# Fitting an antibody Fv to a DUF2442 domain

This site on a DUF2442 domain-containing protein from Gammaproteobacteria poses a mixed chemical problem. Acidic side chains (aspartates, chiefly) lie among aromatic rings and exposed backbone, so a binder has to cover nonpolar surface without stranding the polar groups beside it.

Target sequence: MVITVKAAKYLENYRLSLVFDSGESGHVDLQDLVFKYDAASPLRDINYFKTFRLDEWATVIWDCGFDVSPETLYERATGKRVNWLQ

Starting Fv: VH: EVQLVESGGGLVQPGGSLRLSCAASGFTISDGIMNWVRQAPGKGLEWVSYIITIINYIYYADSVKGRFTISRDNAKNSLYLQMNSLRAEDTAVYYCARQPTRDDGSYSPRAFAYWGQGTLVTVSS VL: DIVMTQSPLSLPVTPGEPASISCRSSQSRYPYSNRIKLDWYLQKPGQSPQLLIYLVSNRSSGVPDRFSGSGSGTDFTLKISRVEAEDVGVYYCMQSDGGPTFGQGTRLEIK

Predicted complex (target, then binder):
Amino acid sequence: MVITVKAAKYLENYRLSLVFDSGESGHVDLQDLVFKYDAASPLRDINYFKTFRLDEWATVIWDCGFDVSPETLYERATGKRVNWLQ
Amino acid sequence: EVQLVESGGGLVQPGGSLRLSCAASGFTISDGIMNWVRQAPGKGLEWVSYIITIINYIYYADSVKGRFTISRDNAKNSLYLQMNSLRAEDTAVYYCARQPTRDDGSYSPRAFAYWGQGTLVTVSS
Amino acid sequence: DIVMTQSPLSLPVTPGEPASISCRSSQSRYPYSNRIKLDWYLQKPGQSPQLLIYLVSNRSSGVPDRFSGSGSGTDFTLKISRVEAEDVGVYYCMQSDGGPTFGQGTRLEIK
């Protein structure tokens, strides 16, 4: 099963509200990623963090090149694991 | 139609200062990510600094942090590099380079698709 | 910092023959990404660098299809199926997960 992000909305701080193509929804906190990785350093400016977009792969991405996979977002937002085996 | 033209290179003594300019045409620098990349004579490419112009976010290589300052002037559509406390190892050709964003049809937000011709900085006694 | 290591550093090639350039990163990529930000550049003699390949395998506009990129994890490869005289120059890989870093370059020459 391939999970994709259908909608993403800014909440507060480094948190997003997400809706997945499964119909499931949840909130994700990305602060740990934003402050751990140099690739995410521009996102430490909250005004830049708010500029996220969904790309053609249904991935949350920023123009600086940092992205977070739909699988990571799903697992963080729902507490469930993505099962790749069918 | 995108052009980047560097200027301001020259000979300078160690400990001295120099200001490089990069004049841009064919795009507006306020909408992009602008970079400085250098190449010592006979050596490889070394990234120096970038600015995300819309939020004025600036990032430096460790080798230049505290000595170099990247800036821009949107009205002149120009990028600058102020280089202070210059050392012999700063001798290089300095290029400015543009990372296209997805707004202008580029798919790679970090690829350096456009480069200037470079300007030579020589730090020598 | 992520160190990019290219091999070989010097690559003499007979025209018409294939060439292959390796690039290895010192670290695995950021594990939460769908994208591998690994690019290839060519610097022809006396010229500025030019983009060849972005995101591992995508050819930049105007780049002939004899150039191809591949790889995953920490190991990446640029291939030229049939080297031409105009391909002479220095090839660089670059990663951009964080501050960009270049490989040390591979000089391709006609022998």

Binder residues are marked HC (heavy chain) or LC (light chain), unmarked residues are the target's, and numbering is sequential along each chain. Every structure and binding outcome here comes from computation rather than experiment.

At the outset, CDR-H2 lies against P42 and Y48, CDR-H3 reaches D63 through G65, and CDR-L1 gathers around D67.

## Step 1: HC Y107→G / LC Y30→F

Introducing HC Y107→G / LC Y30→F is predicted to leave binding about the same. HC 107, in CDR-H3, gives up its packing on E56. In CDR-L1, LC F30 still touches F66 but loses Y37 and the tyrosine's hydrogen bond to the D67 backbone. Those contacts seem dispensable here, unless the replacements offset each other. Neither is kept.

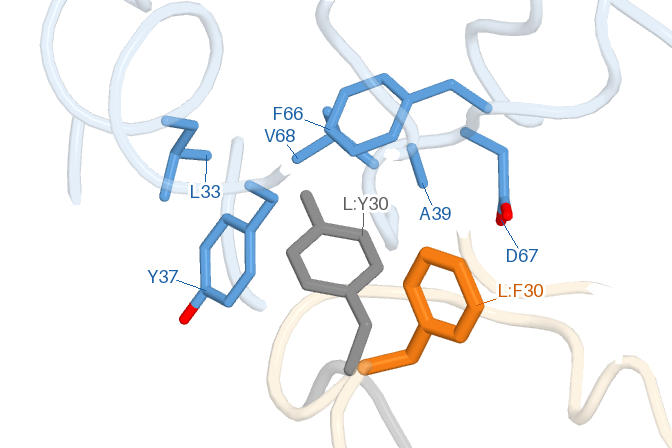
LC Y30→F near target Y37, F66 and D67, with the old side chain gray, the new one orange and target residues blue. The close-ups each come from a single predicted structure, whose polar contacts are dashed; the text counts only contacts that most of the models share.

## Step 2: HC Y57→N

For the HC Y57→N variant, predicted affinity declines. The CDR-H2 tyrosine rests on S41 and P42, whereas the asparagine variant cannot be placed with confidence. An aromatic face suits a proline ring, and a small amide is probably a poor substitute. The tyrosine stays.

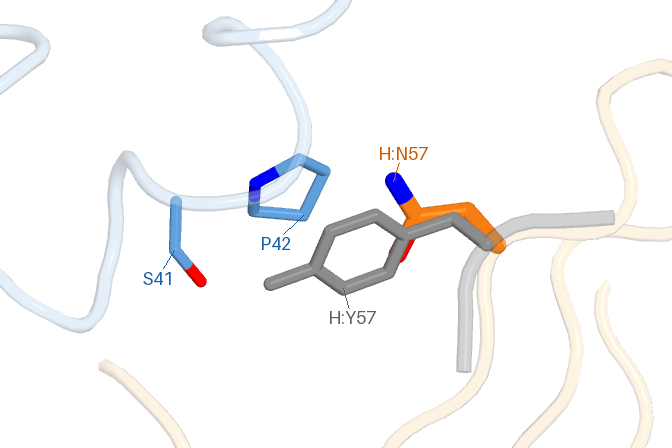
HC Y57→N beside target S41 and P42.

## Step 3: LC G98→N

The computed effect of LC G98→N on binding is positive. Glycine and asparagine alike only graze D38 and A39 from CDR-L3, so local contacts do not explain the gain. Elsewhere, LC N34 picks up P70 and LC L55 picks up W57, perhaps through a small shift in seating. This becomes the best design so far.

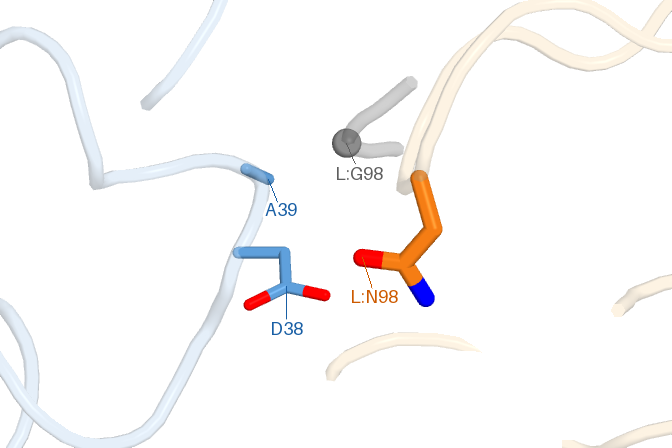
LC G98→N near target D38 and A39.

## Step 4: LC R35→L

If the binder is given LC R35→L, it is expected to bind better. This CDR-L1 arginine pairs with D55 and packs on W57, I61 and D67. Leucine gives up the salt bridge and I61, keeps the other packing, and adds A58 and a backbone hydrogen bond to D67. A compact hydrophobe apparently suits this spot better than a long cation. The leucine is carried forward.

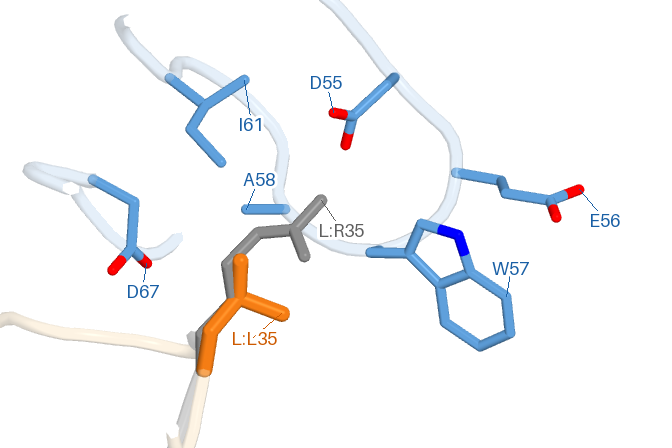
LC R35→L among target D55, W57, A58, I61 and D67.

## Step 5: HC P109→Y

When you put HC P109→Y into the binder, modelled affinity falls. The CDR-H3 proline sits on I61 and G65, but tyrosine finds no lasting contact. HC Y107 gains I61, while HC R110 loses C64 and CDR-L1 loses contacts with W57 and A58. The larger, less constrained residue may unsettle both loops, and proline is retained.

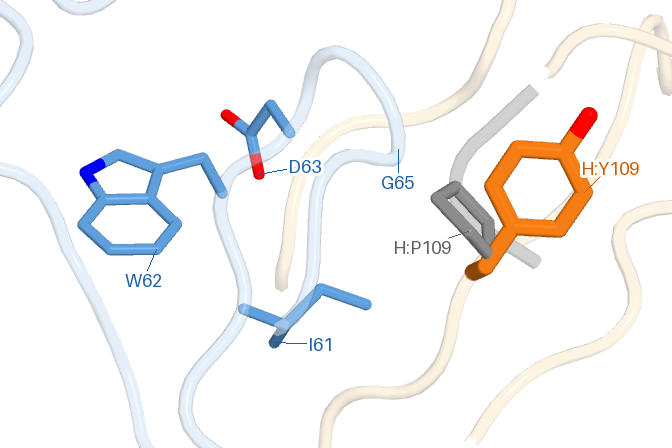
HC P109→Y near target I61, D63 and G65.

## Step 6: LC Y32→F / LC N34→Q

The pair LC Y32→F / LC N34→Q is computed to favor binding. LC F32 keeps L33, Y37, T72 and the backbone hydrogen bonds to S69, and adds F66, which LC Y30 releases along with its bond to D67. LC Q34 loses A58 but otherwise repeats the asparagine's contacts, including a hydrogen bond to the W57 backbone. Both replacements are adopted, though this step cannot divide the credit.

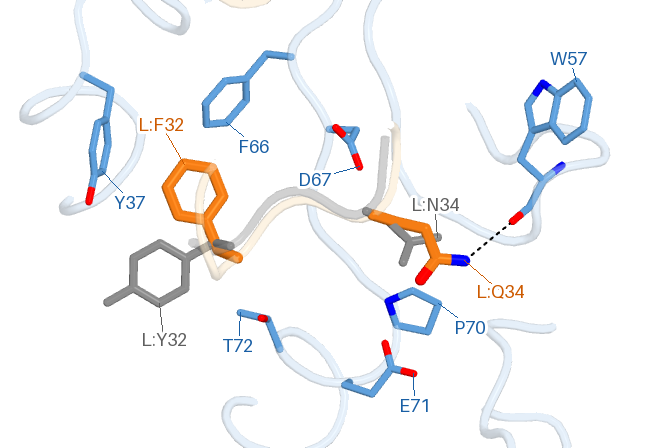
LC Y32→F / LC N34→Q with target Y37, W57, F66, D67, P70 and T72.

## Step 7: LC F32→Y

Introducing LC F32→Y is predicted to lower binding. With the hydroxyl restored, the ring loses F66 and the backbone bonding to S69 thins. This reversal isolates LC 32, and suggests that the largely nonpolar pocket prefers a ring with no polar tip to accommodate. Phenylalanine stays.

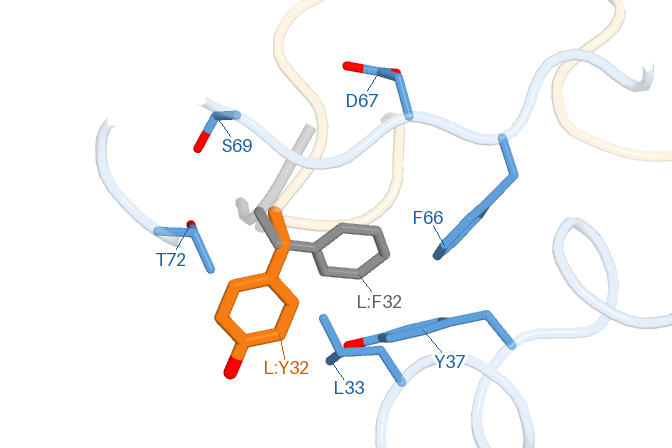
LC F32→Y among target L33, Y37, F66, S69 and T72.

## Step 8: HC Y57→N / LC Y30→D

For the HC Y57→N / LC Y30→D variant, computed affinity drops. HC N57 holds P42 but not S41, LC D30 scarcely reaches the Y37 that tyrosine covered, and HC I54 comes off Y48. Since HC Y57→N was already unfavorable alone, the aspartate's share is unknown. Both are discarded.

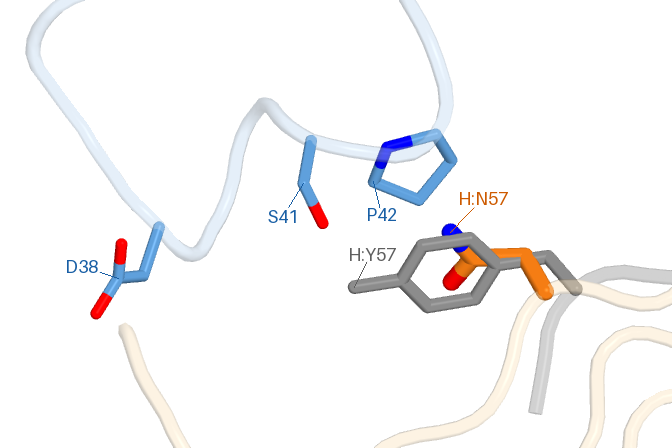
HC Y57→N near target D38, S41 and P42.

## Step 9: LC S33→R

The predicted effect of LC S33→R on binding is strongly negative. Serine simply hydrogen-bonds to D67. Arginine looks richer, with a salt bridge to D67, a hydrogen bond to the G65 backbone and packing on F66, but HC I55 loses P42 and LC L35 loses T59. Perhaps its bulk disturbs the wider fit, particularly as LC K37 already pairs with D67. Serine remains.

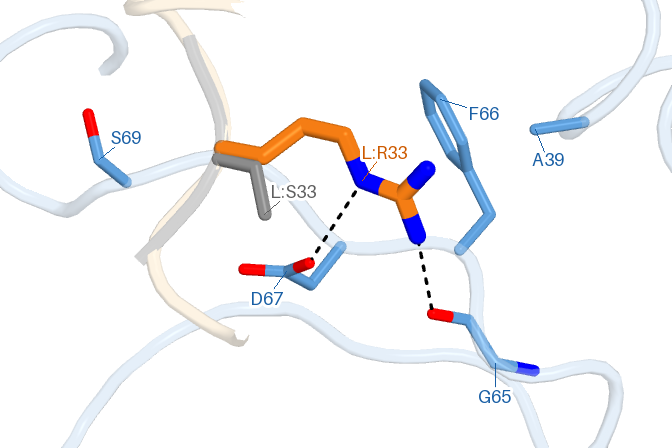
LC S33→R beside target G65, F66 and D67.

## Step 10: HC Y57→F / LC L35→I

Given HC Y57→F / LC L35→I, the binder is expected to bind about as before. HC F57 covers S41 and P42 as tyrosine does, suggesting that the ring matters more than its hydroxyl. LC I35 trades W57 for I61 and keeps T59 and D67. These conservative replacements are tolerated together but not adopted.

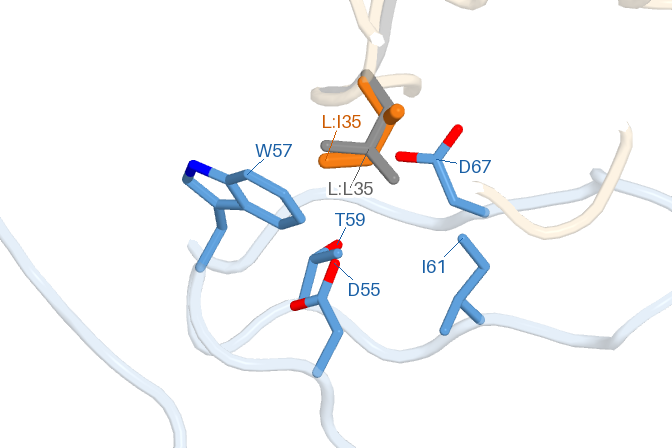
LC L35→I among target W57, T59, I61 and D67.

## Step 11: LC Q34→H

With LC Q34→H in the binder, modelled affinity falls sharply. Histidine keeps S69, P70 and the backbone bond to D67, and adds T59, but loses the hydrogen bond to the W57 backbone. Asparagine and glutamine can both make that bond, so a side-chain amide may be what this position needs. Glutamine stays.

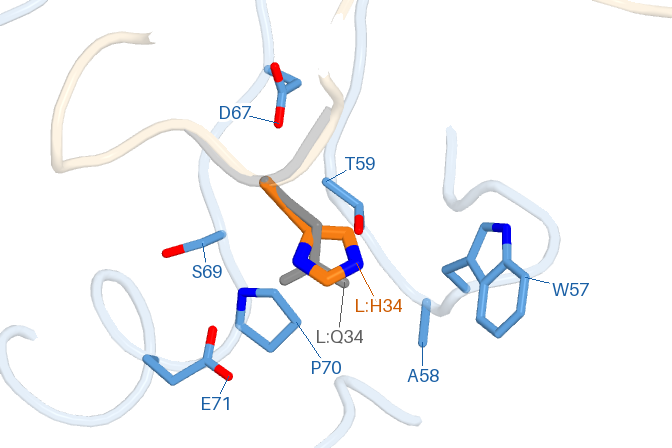
LC Q34→H near target W57, T59, D67, S69 and P70.

## Step 12: HC P109→W / LC L35→K

The combination HC P109→W / LC L35→K is computed to be unfavorable for binding. HC W109 touches G65 instead of I61, and HC R110 slips off C64 and G65. LC K35 forms salt bridges with D55 and E56, but both it and LC L55 lose W57. Either replacement could be responsible, since an aromatic at HC 109 and a cation at LC 35 each fared worse earlier. Neither is kept.

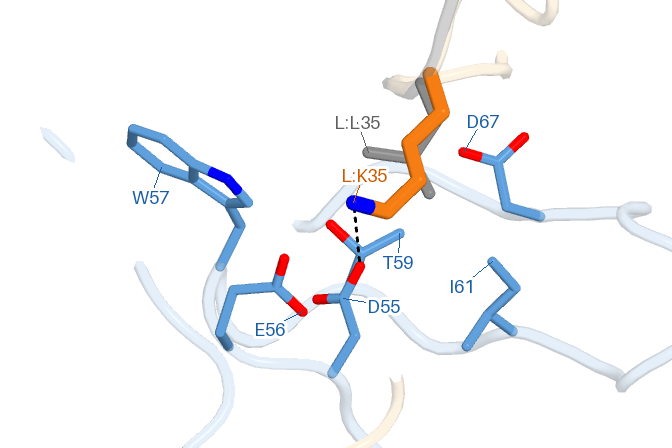
LC L35→K near target D55, E56, W57 and I61.

## Step 13: HC I52→G

Introducing HC I52→G is predicted to weaken binding. The isoleucine packs on P42 and Y48, and glycine has no side chain to offer them. CDR-H2 finds new contacts, including HC Y57 on Y48, but HC I54 loses Y48 and HC I55 loses P42 and D45. The isoleucine seems to support this whole hydrophobic cluster, and it stays.

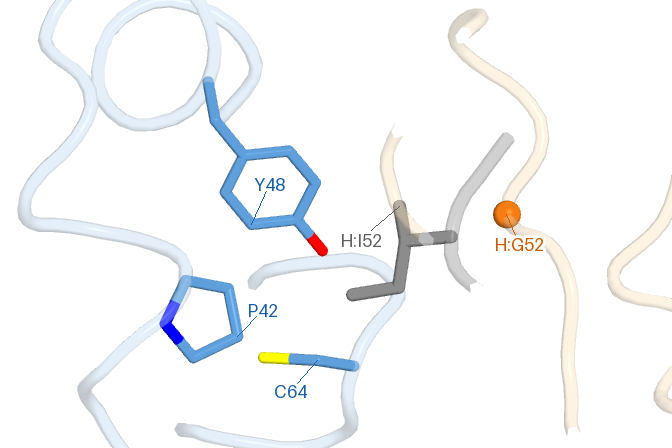
HC I52→G beside target P42, Y48 and C64.

## Step 14: HC Y57→L

For the HC Y57→L variant, predicted affinity decreases. Leucine reaches P42 but not S41, and neighboring HC I55 loses P42. Taken with the asparagine and phenylalanine variants, this argues that a flat ring matters beyond hydrophobicity alone. Tyrosine is retained.

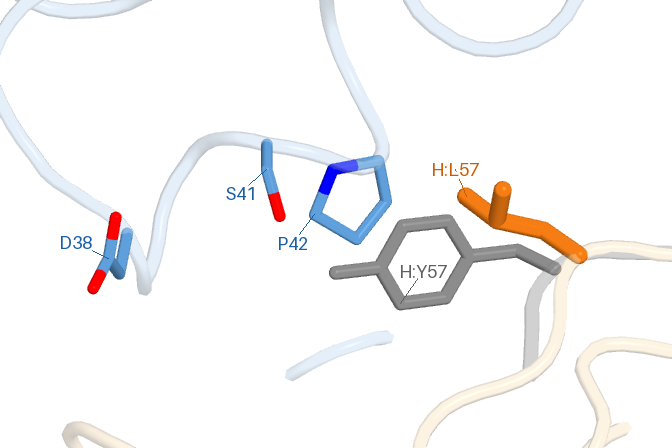
HC Y57→L near target D38, S41 and P42.

## Step 15: LC N58→H / LC D97→E

The modelled effect of LC N58→H / LC D97→E on binding is positive. In CDR-L2, histidine packs on W57, where asparagine had no steady contact. In CDR-L3, glutamate only brushes A39, as aspartate did. The new ring contact is the more obvious explanation, but neither replacement is tested alone. Both enter the best design so far.

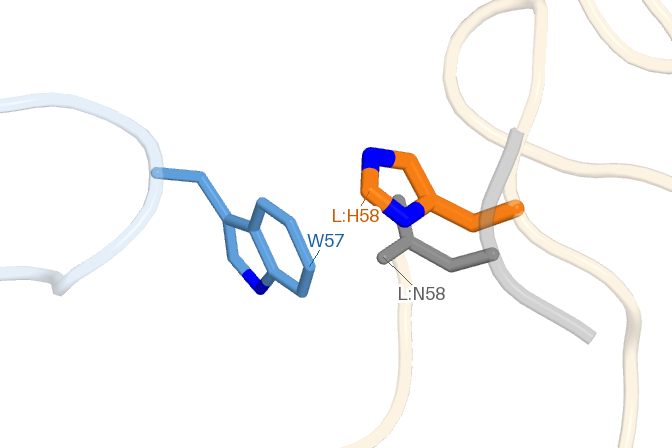
LC N58→H beside target W57.

## Step 16: HC R102→G / LC K37→A

If given HC R102→G / LC K37→A, the binder is expected to bind far worse. HC R102 pairs with D63, despite lying against the like-charged R53. LC K37 pairs with D67 and hydrogen-bonds to the G65 backbone. Neither small replacement keeps a steady contact. Losing these charge partners probably explains the drop, although their shares cannot be separated. Both original residues stay.

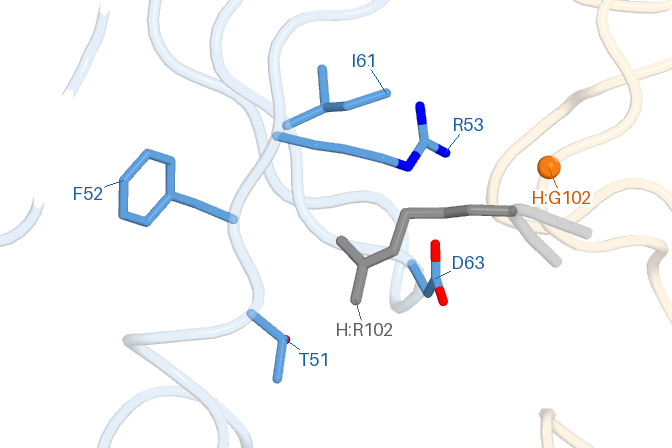
HC R102→G near target R53, I61 and D63.

## Step 17: LC Y30→I

When you put LC Y30→I into the binder, computed affinity falls steeply. Tyrosine packs on Y37, while isoleucine leaves it and merely skims A39. The branched side chain may lack the reach or shape required. Lost Y37 contact is unlikely to be the whole story, since phenylalanine also lost it in step 1. Tyrosine stays.

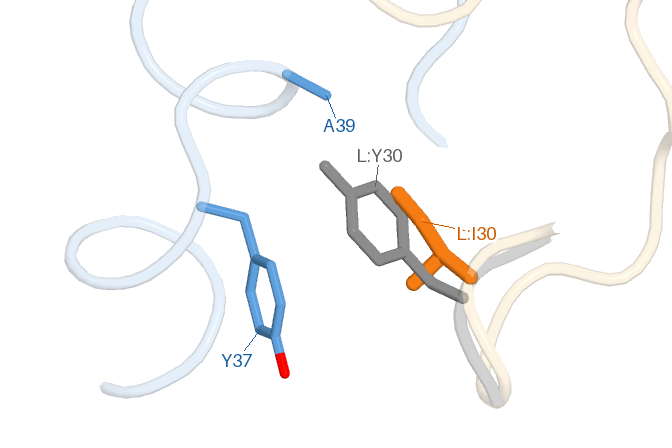
LC Y30→I near target Y37 and A39.

## Step 18: LC Y30→R

The replacement LC Y30→R is predicted to be unfavorable for binding, though less so than isoleucine. Arginine still packs on Y37, so the contacts do not explain the loss. Its flat guanidinium may only partly imitate an aromatic ring. It is not adopted.

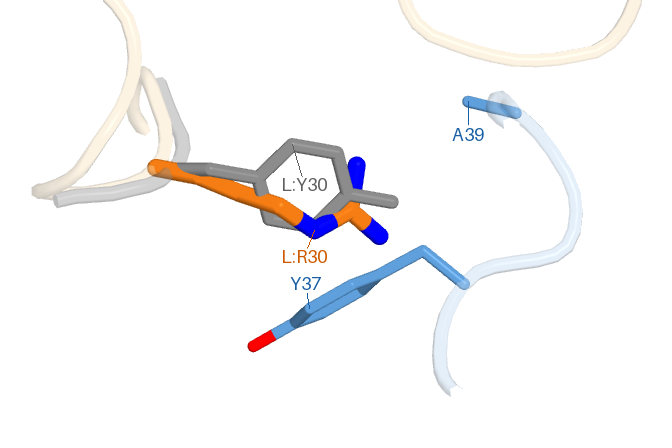
LC Y30→R near target Y37 and A39.

## The resulting design

The best design overall comes from step 15 and carries LC Y32→F / N34→Q / R35→L / N58→H / D97→E / G98→N, with HC unchanged. It is predicted to bind far better than the start, and its interface is modelled with confidence.

Final Fv: VH: EVQLVESGGGLVQPGGSLRLSCAASGFTISDGIMNWVRQAPGKGLEWVSYIITIINYIYYADSVKGRFTISRDNAKNSLYLQMNSLRAEDTAVYYCARQPTRDDGSYSPRAFAYWGQGTLVTVSS VL: DIVMTQSPLSLPVTPGEPASISCRSSQSRYPFSQLIKLDWYLQKPGQSPQLLIYLVSHRSSGVPDRFSGSGSGTDFTLKISRVEAEDVGVYYCMQSENGPTFGQGTRLEIK

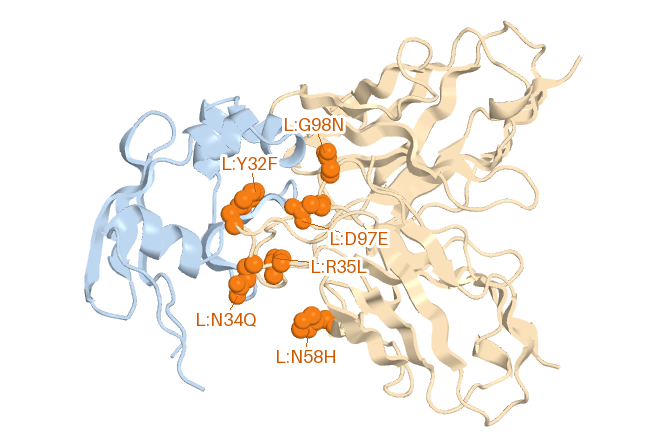
The final complex, with the target pale blue, the binder pale orange and side chains that differ from the start as orange spheres.

## What this target wants

The predictions favor a closely fitted CDR-L1. That means phenylalanine at LC 32 against L33, Y37, F66 and T72, a small serine at LC 33 for D67, and an amide at LC 34. LC 35 does best with an aliphatic side chain, its leucine joining LC L55 and LC H58 on W57, and LC 30 with an aromatic one. Asparagine is preferred to glycine at LC 98, for reasons that remain unclear.

On the heavy chain, they favor HC I52 and its neighboring isoleucines over P42 and Y48, an aromatic ring at HC 57, and proline at HC 109. HC R102 and HC R110 meet D63 while LC K37 meets D67, and removing HC R102 and LC K37 together is very costly in the models.

The predictions argue against stripping the CDR-H2 cluster, placing large rings at HC 109, or using histidine at LC 34. They also discourage adding a cation simply because an acid is near: at LC 33 and LC 35, designs with the extra salt bridge fare worse than those with serine and leucine.